Scientist: The target is a Fibrobacter protein of peptidase family M41, possibly a single domain of it: MSEQTLTRENLIEFFGEQEYEKLCRHEAGHALIAFLFKRQIDYVRINNSKEKPSATRMPGSSLDGAAHIAIAGHMSDFLIRKNFACDLDTVMKELPMELYRSDPDYQSFQAACYYYQLAETNVVEQVYNLMMACQKSLTAIVAALSEKTNLSGADLAAIMSGK

The starting minibinder is: NSIIESLLKKMEKINKELIILAFKTAKAPEKDQPELKKKFFDLGEEFADLLDALEAEAIRVGSKEALEEFEYYKKPLEFFTEFVEDVYNQEVD

Predicted starting complex, target first:
Amino acid sequence: MSEQTLTRENLIEFFGEQEYEKLCRHEAGHALIAFLFKRQIDYVRINNSKEKPSATRMPGSSLDGAAHIAIAGHMSDFLIRKNFACDLDTVMKELPMELYRSDPDYQSFQAACYYYQLAETNVVEQVYNLMMACQKSLTAIVAALSEKTNLSGADLAAIMSGK
Amino acid sequence: NSIIESLLKKMEKINKELIILAFKTAKAPEKDQPELKKKFFDLGEEFADLLDALEAEAIRVGSKEALEEFEYYKKPLEFFTEFVEDVYNQEVD
């Protein structure tokens, strides 16, 4: 890994602006839900890599919210594109249409639901409700991630507290 | 194709077992994790062999549907392998 600073401009050049902003919306969703489930968060970042273009790293042994956190990226991107102007019925109908069966986050979501014997629709509803309640925090995380490309757990806590 | 169907049935069963082992490993005390990781990797090797056989048969008969199943099962194996290797530093994409 280069120690060269990864800037918004460098990553926009690498991914294109549309994909870069999608990654930011997606990853901010993981960060928000992980924070709400009290997970430790090492970083939230966009990587200079097509294989792993973004990551939210959660150290420690907690598996709290594993299913919720896994689907949160796709939910965040969906709700933001809809300007938070969609109801749960719309989410239940349209979000699955955007999910590829081989998508790693979707597969993680299904695996966690299988292990914990959770209904997928209940988890989707819970994440929807959390994000609708935390719209301002979610959009603040997106903006911060888009500008800084990398957020620490402390950065995230400051955003969540309104600072 | 009965060969592809047989492979897929075995893979589905083993995939569910791999999921259980991955989560059990992550929840286990550190002292118990090496044995669980070994069980996971042993079963993962069996799964990888089935995945290779599925790919080979799909190519032999020209089944695009079976190649889609190959791509589907390739990702969980990669993900859970990384998950088990780094239990204390989970990531989501």

Colleague: All structures and outcomes here are computed from a structural model, so they are plausible predictions that no measurement has confirmed.

Scientist: What happens with K to E at position 27 of the binder?

Colleague: Predicted binding is much stronger, and this becomes the baseline. Both side chains reach from helix 1 to target L63 and Y115, but glutamate also hydrogen-bonds to target Y115 and Y116. A carboxylate is a good acceptor for tyrosine hydroxyls, which probably explains the gain. Nearby, binder K24 gains contact with target Y115, while binder F23 leaves target L63.

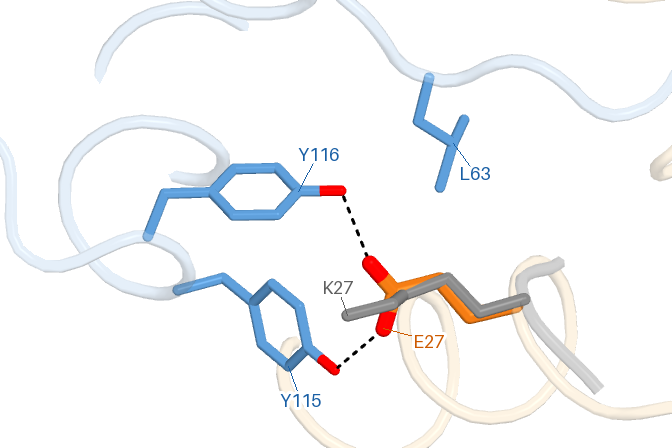
K to E at position 27, with the old side chain gray, the new one orange, and target L63, Y115 and Y116 blue. Here and below, any dashes link polar atoms that lie close in one sampled model; the description keeps to bonds found in a majority of the models.

Scientist: What about E to D at position 69 with D to H at position 93?

Colleague: The calculation favors the pair, so both carry forward. In helix 3, the shorter acid keeps the salt bridge to target R101. At the binder's tail, histidine retains contacts with target H26, K52 and S54 and adds A55, although binder E91 loses its salt bridge to target K52. The ring's extra packing may help, but neither substitution is tested alone.

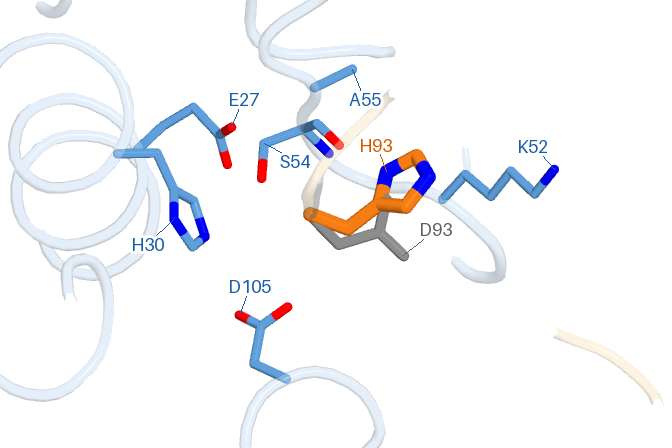
D to H at position 93, with target E27, H30, K52, S54, A55 and D105.

Scientist: And E to N at position 27 with F to H at position 80?

Colleague: Predicted binding is much weaker, and the baseline stays. Asparagine, shorter and neutral, loses the hydrogen bonds to target Y115 and Y116. In helix 3, histidine only grazes target A111, where phenylalanine rests firmly. Losing the tyrosine bonds is a likely cause, given the first step, though position 80 may contribute.

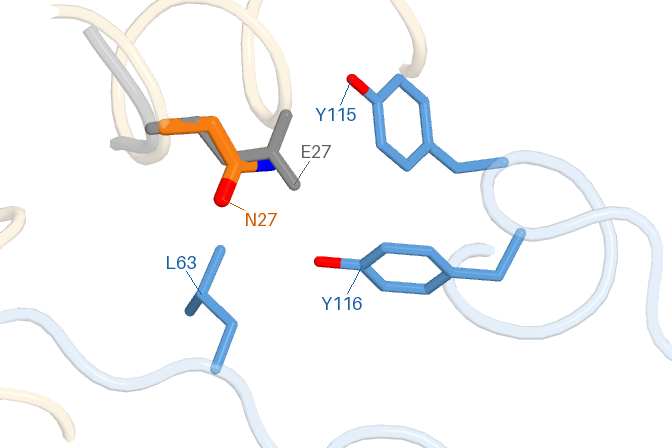
E to N at position 27, beside target L63, Y115 and Y116.

Scientist: How do Y to N at position 88 and H to T at position 93 fare?

Colleague: Predicted binding is about the same, and neither is kept. Binder loop residue 88 loses contact with target S61 but keeps its backbone hydrogen bond to target G60. Threonine gives up target A55 while its backbone still bonds to target H26 and S54, and binder E91 regains its salt bridge to target K52. The preserved backbone bonds may explain the tolerance.

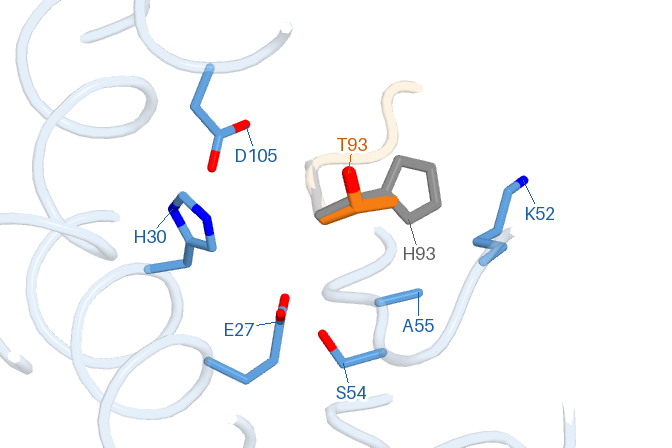
H to T at position 93, with target E27, H30, K52, S54, A55 and D105.

Scientist: What follows from K to W at position 24 and Y to D at position 72?

Colleague: They are strongly disfavored by the calculation and are dropped. Despite its size, tryptophan in helix 1 hardly meets target Y115, which lysine lies against. Aspartate in helix 3 gains a salt bridge to target R101 but loses tyrosine's packing and backbone hydrogen bond with target Q107. The new charge pair apparently cannot offset the combined losses.

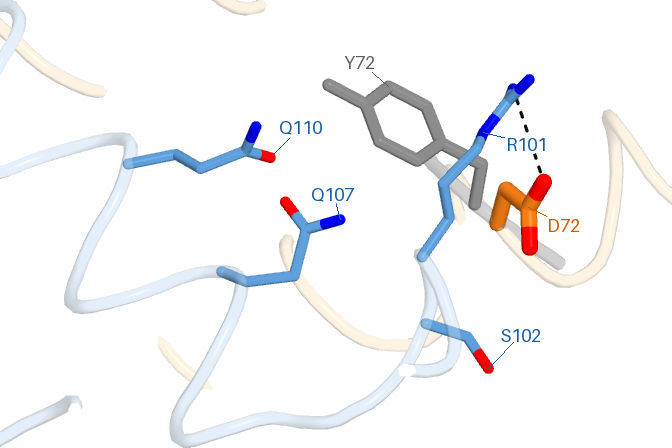
Y to D at position 72, near target R101, S102, Q107 and Q110.

Scientist: What about P to R at position 76 with F to V at position 79?

Colleague: This step is predicted to improve binding and becomes the baseline. Arginine keeps proline's contact with target Q107 and adds hydrogen bonding to it. Residue 79 shifts from target S108 to P104, and binder K75 now meets target S102, P104 and Q107, though binder Q90 loses its bonds to target R39 and S62. Removing a proline and a bulky ring may let helix 3 sit better.

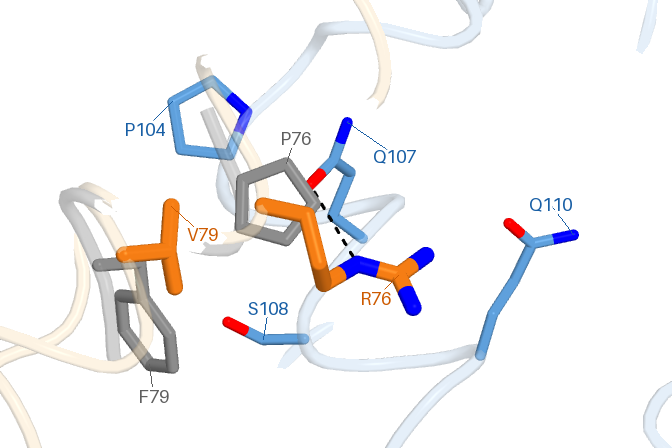
P to R at position 76 and F to V at position 79, with target P104, Q107, S108 and Q110.

Scientist: And F to M at position 23 with D to Y at position 69?

Colleague: Predicted binding is weaker, so the baseline holds. Methionine in helix 1 keeps target A112, Y115 and Y116 but trades A111 for L63. Tyrosine lies against target R101 without aspartate's salt bridge. The flexible methionine may fit this aromatic patch less well than a ring, but the tyrosine could also be responsible.

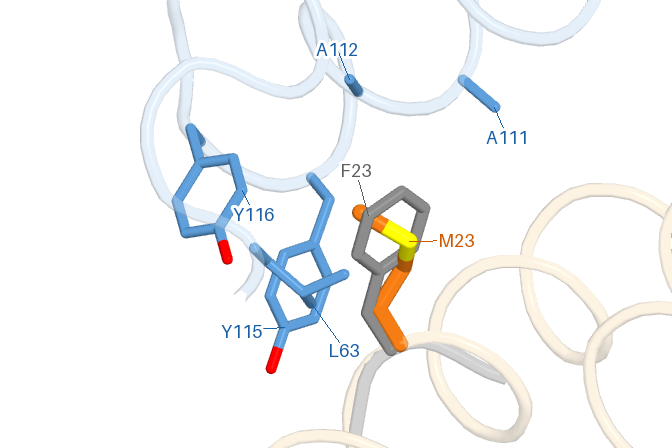
F to M at position 23, among target L63, A111, A112, Y115 and Y116.

Scientist: How about F to L at position 80 with D to N at position 86?

Colleague: Predicted binding is stronger, and both join the baseline. Their own contacts don't explain it: leucine scarcely reaches target A111, and loop residue 86 loses its salt bridge to target R57. The benefit may be indirect, since binder V79 gains target Q107 and S108, while binder R76 trades its backbone bond to target Q107 for a hydrogen bond to target Q110.

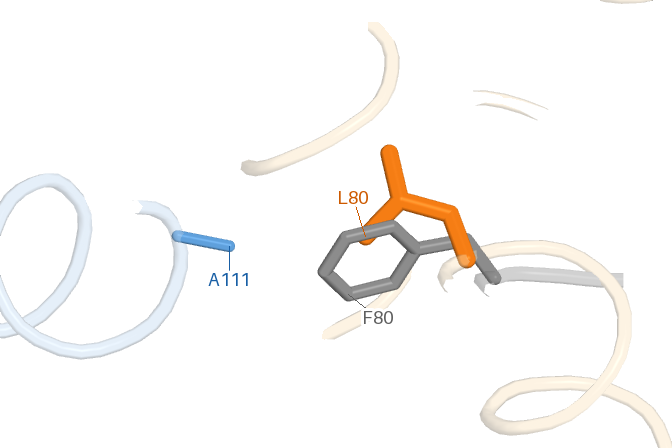
F to L at position 80, opposite target A111.

Scientist: What does Q to N at position 90 do?

Colleague: It leaves predicted binding essentially unchanged, and glutamine stays. Either residue pairs the binder's strand with target M58, backbone to backbone, so side-chain length seems to matter little.

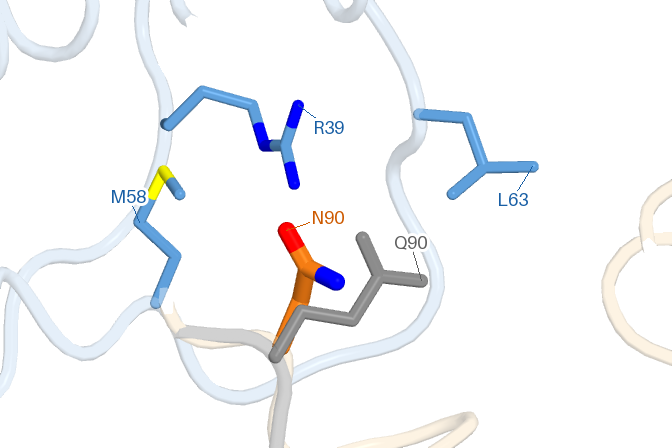
Q to N at position 90, with target R39, M58 and L63.

Scientist: And E to K at position 35 with Y to G at position 88?

Colleague: The calculation shows no clear preference, so neither is adopted. Residue 35, in helix 2, has no lasting target contact with either charge. Glycine loses target S61 but keeps the backbone bond to target G60, again suggesting that this tyrosine ring is dispensable.

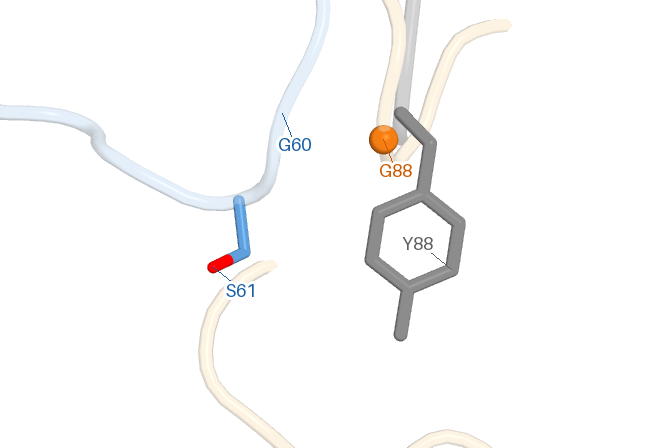
Y to G at position 88, beside target G60 and S61.

Scientist: What comes of E to K at position 71 and R to M at position 76?

Colleague: Predicted binding is similar, and the baseline remains. Residue 71 in helix 3 only brushes target S102 either way. Methionine loses arginine's side-chain bonds to target Q107 and Q110, but still packs against Q107 and bonds to it through the backbone. New hydrogen bonds from binder Y72 to target S102 and Q110 may compensate.

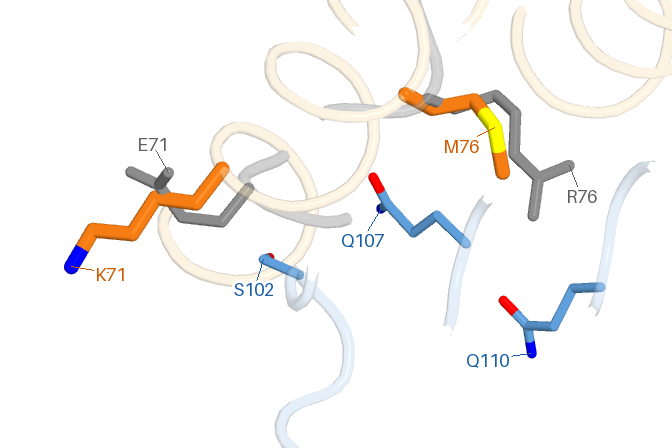
R to M at position 76 and E to K at position 71, with target S102, Q107 and Q110.

Scientist: What about D to A at position 69?

Colleague: Predicted binding hardly moves, and aspartate is retained. Alanine removes the salt bridge to target R101, so that pair seems to contribute little. This makes its loss an unlikely explanation for the earlier result with M23 and Y69 in the binder.

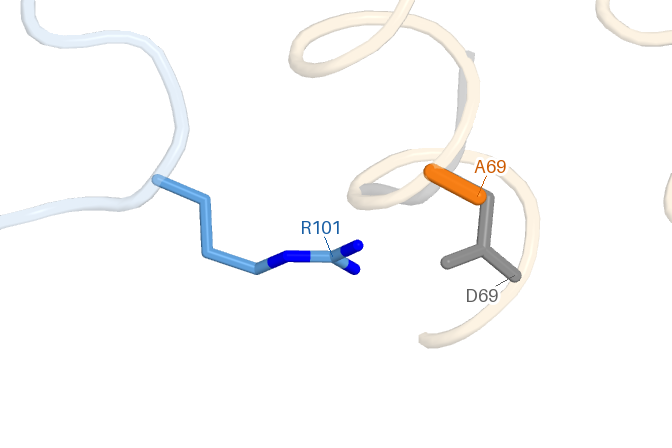
D to A at position 69, near target R101.

Scientist: How does F to M at position 23 fare with Y to E at position 72?

Colleague: Together they are predicted to impair binding greatly, and both are discarded. Methionine again loses target A111. Glutamate forms a salt bridge with target R101 but lets go of target Q107, as do binder K75 and V79. Both acids tried at position 72 thus accompany lost Q107 contact and a large setback, which suggests the tyrosine matters, although neither is tested alone.

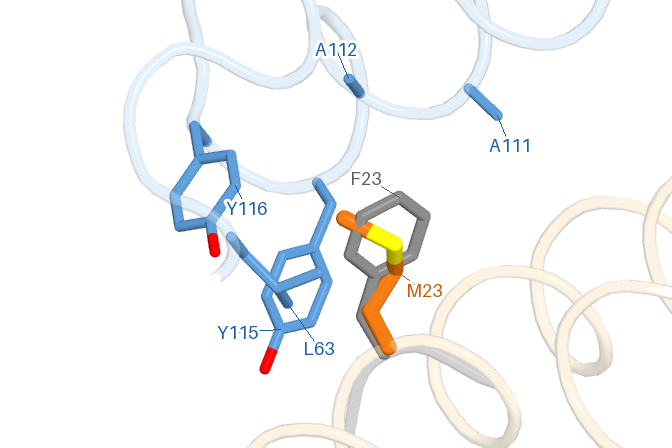
F to M at position 23, with target L63, A111, A112, Y115 and Y116.

Scientist: And F to L at position 83 with N to Q at position 89?

Colleague: The calculation rates this about level with the baseline, which stays. Leucine in helix 3 largely loses phenylalanine's contact with target L63. In the strand, the longer glutamine keeps target R57, adds a hydrogen bond to it and reaches target P59. These effects may cancel, or both may be small.

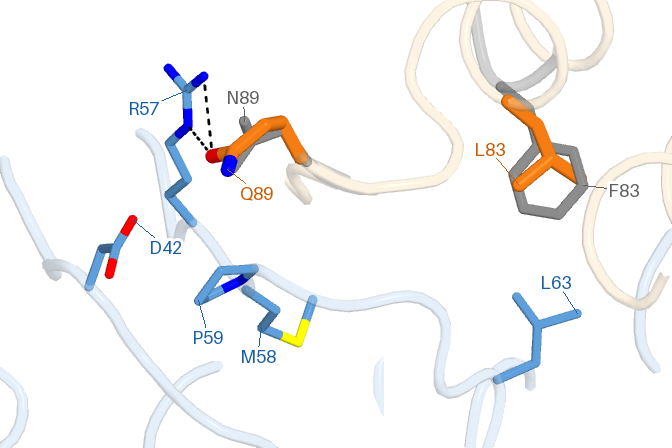
N to Q at position 89 and F to L at position 83, with target D42, R57, M58, P59 and L63.

Scientist: What happens with I to L at position 19 and V to K at position 92?

Colleague: The pair is disfavored by the calculation and is not kept. Leucine in helix 1 retains target A111 and Y114 and adds Y115, while binder I20 loses target Y114 and binder R76 its bond to target Q110. Lysine keeps the strand's backbone bond to target T56 and its contacts with target H30 and M58, but exchanges packing against T56 and I69 for A70. A charge in this largely nonpolar site may be costly, though either substitution could be to blame.

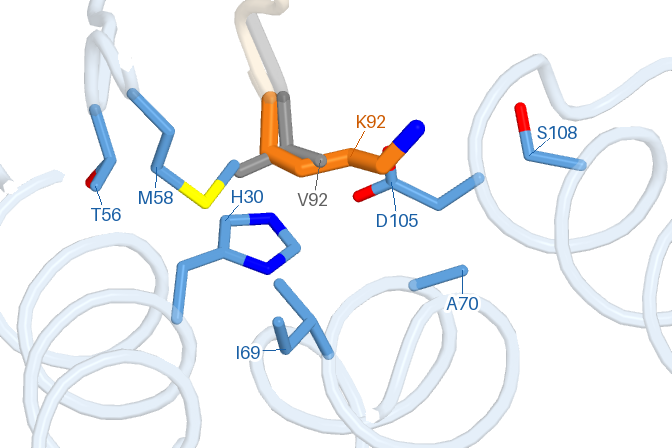
V to K at position 92, among target H30, T56, M58, I69 and A70.

Scientist: Which design ranks best overall?

Colleague: The baseline from the eighth step, whose predicted binding is much stronger than the start's, with a confidently modelled interface. It carries E27, D69, R76, V79, L80, N86 and H93: NSIIESLLKKMEKINKELIILAFKTAEAPEKDQPELKKKFFDLGEEFADLLDALEAEAIRVGSKEALEDFEYYKKRLEVLTEFVENVYNQEVH

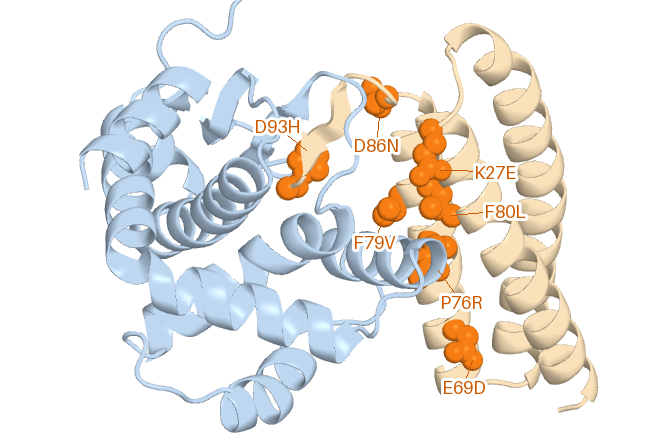
The final complex, with the target pale blue, the binder pale orange and side chains that differ from the start as orange spheres.

Scientist: What does this target want from a binder?

Colleague: The predictions most clearly favor glutamate at binder position 27, bonding to target Y115 and Y116, beside a nonpolar helix face that includes binder F23. On helix 3, they favor close contact around target Q107, with tyrosine at 72, a long side chain such as arginine or methionine at 76, and modest nonpolar residues at 79 and 80, though this evidence comes from paired substitutions.

In the tail, the favored designs keep backbone bonds to target T56, M58 and G60, with a small nonpolar valine at binder position 92. Binder positions 88 and 90 tolerate change, and the salt bridge from 69 appears optional. With the same caution about pairs, the predictions argue against asparagine at 27, an acid at 72, methionine at 23 and lysine at 92.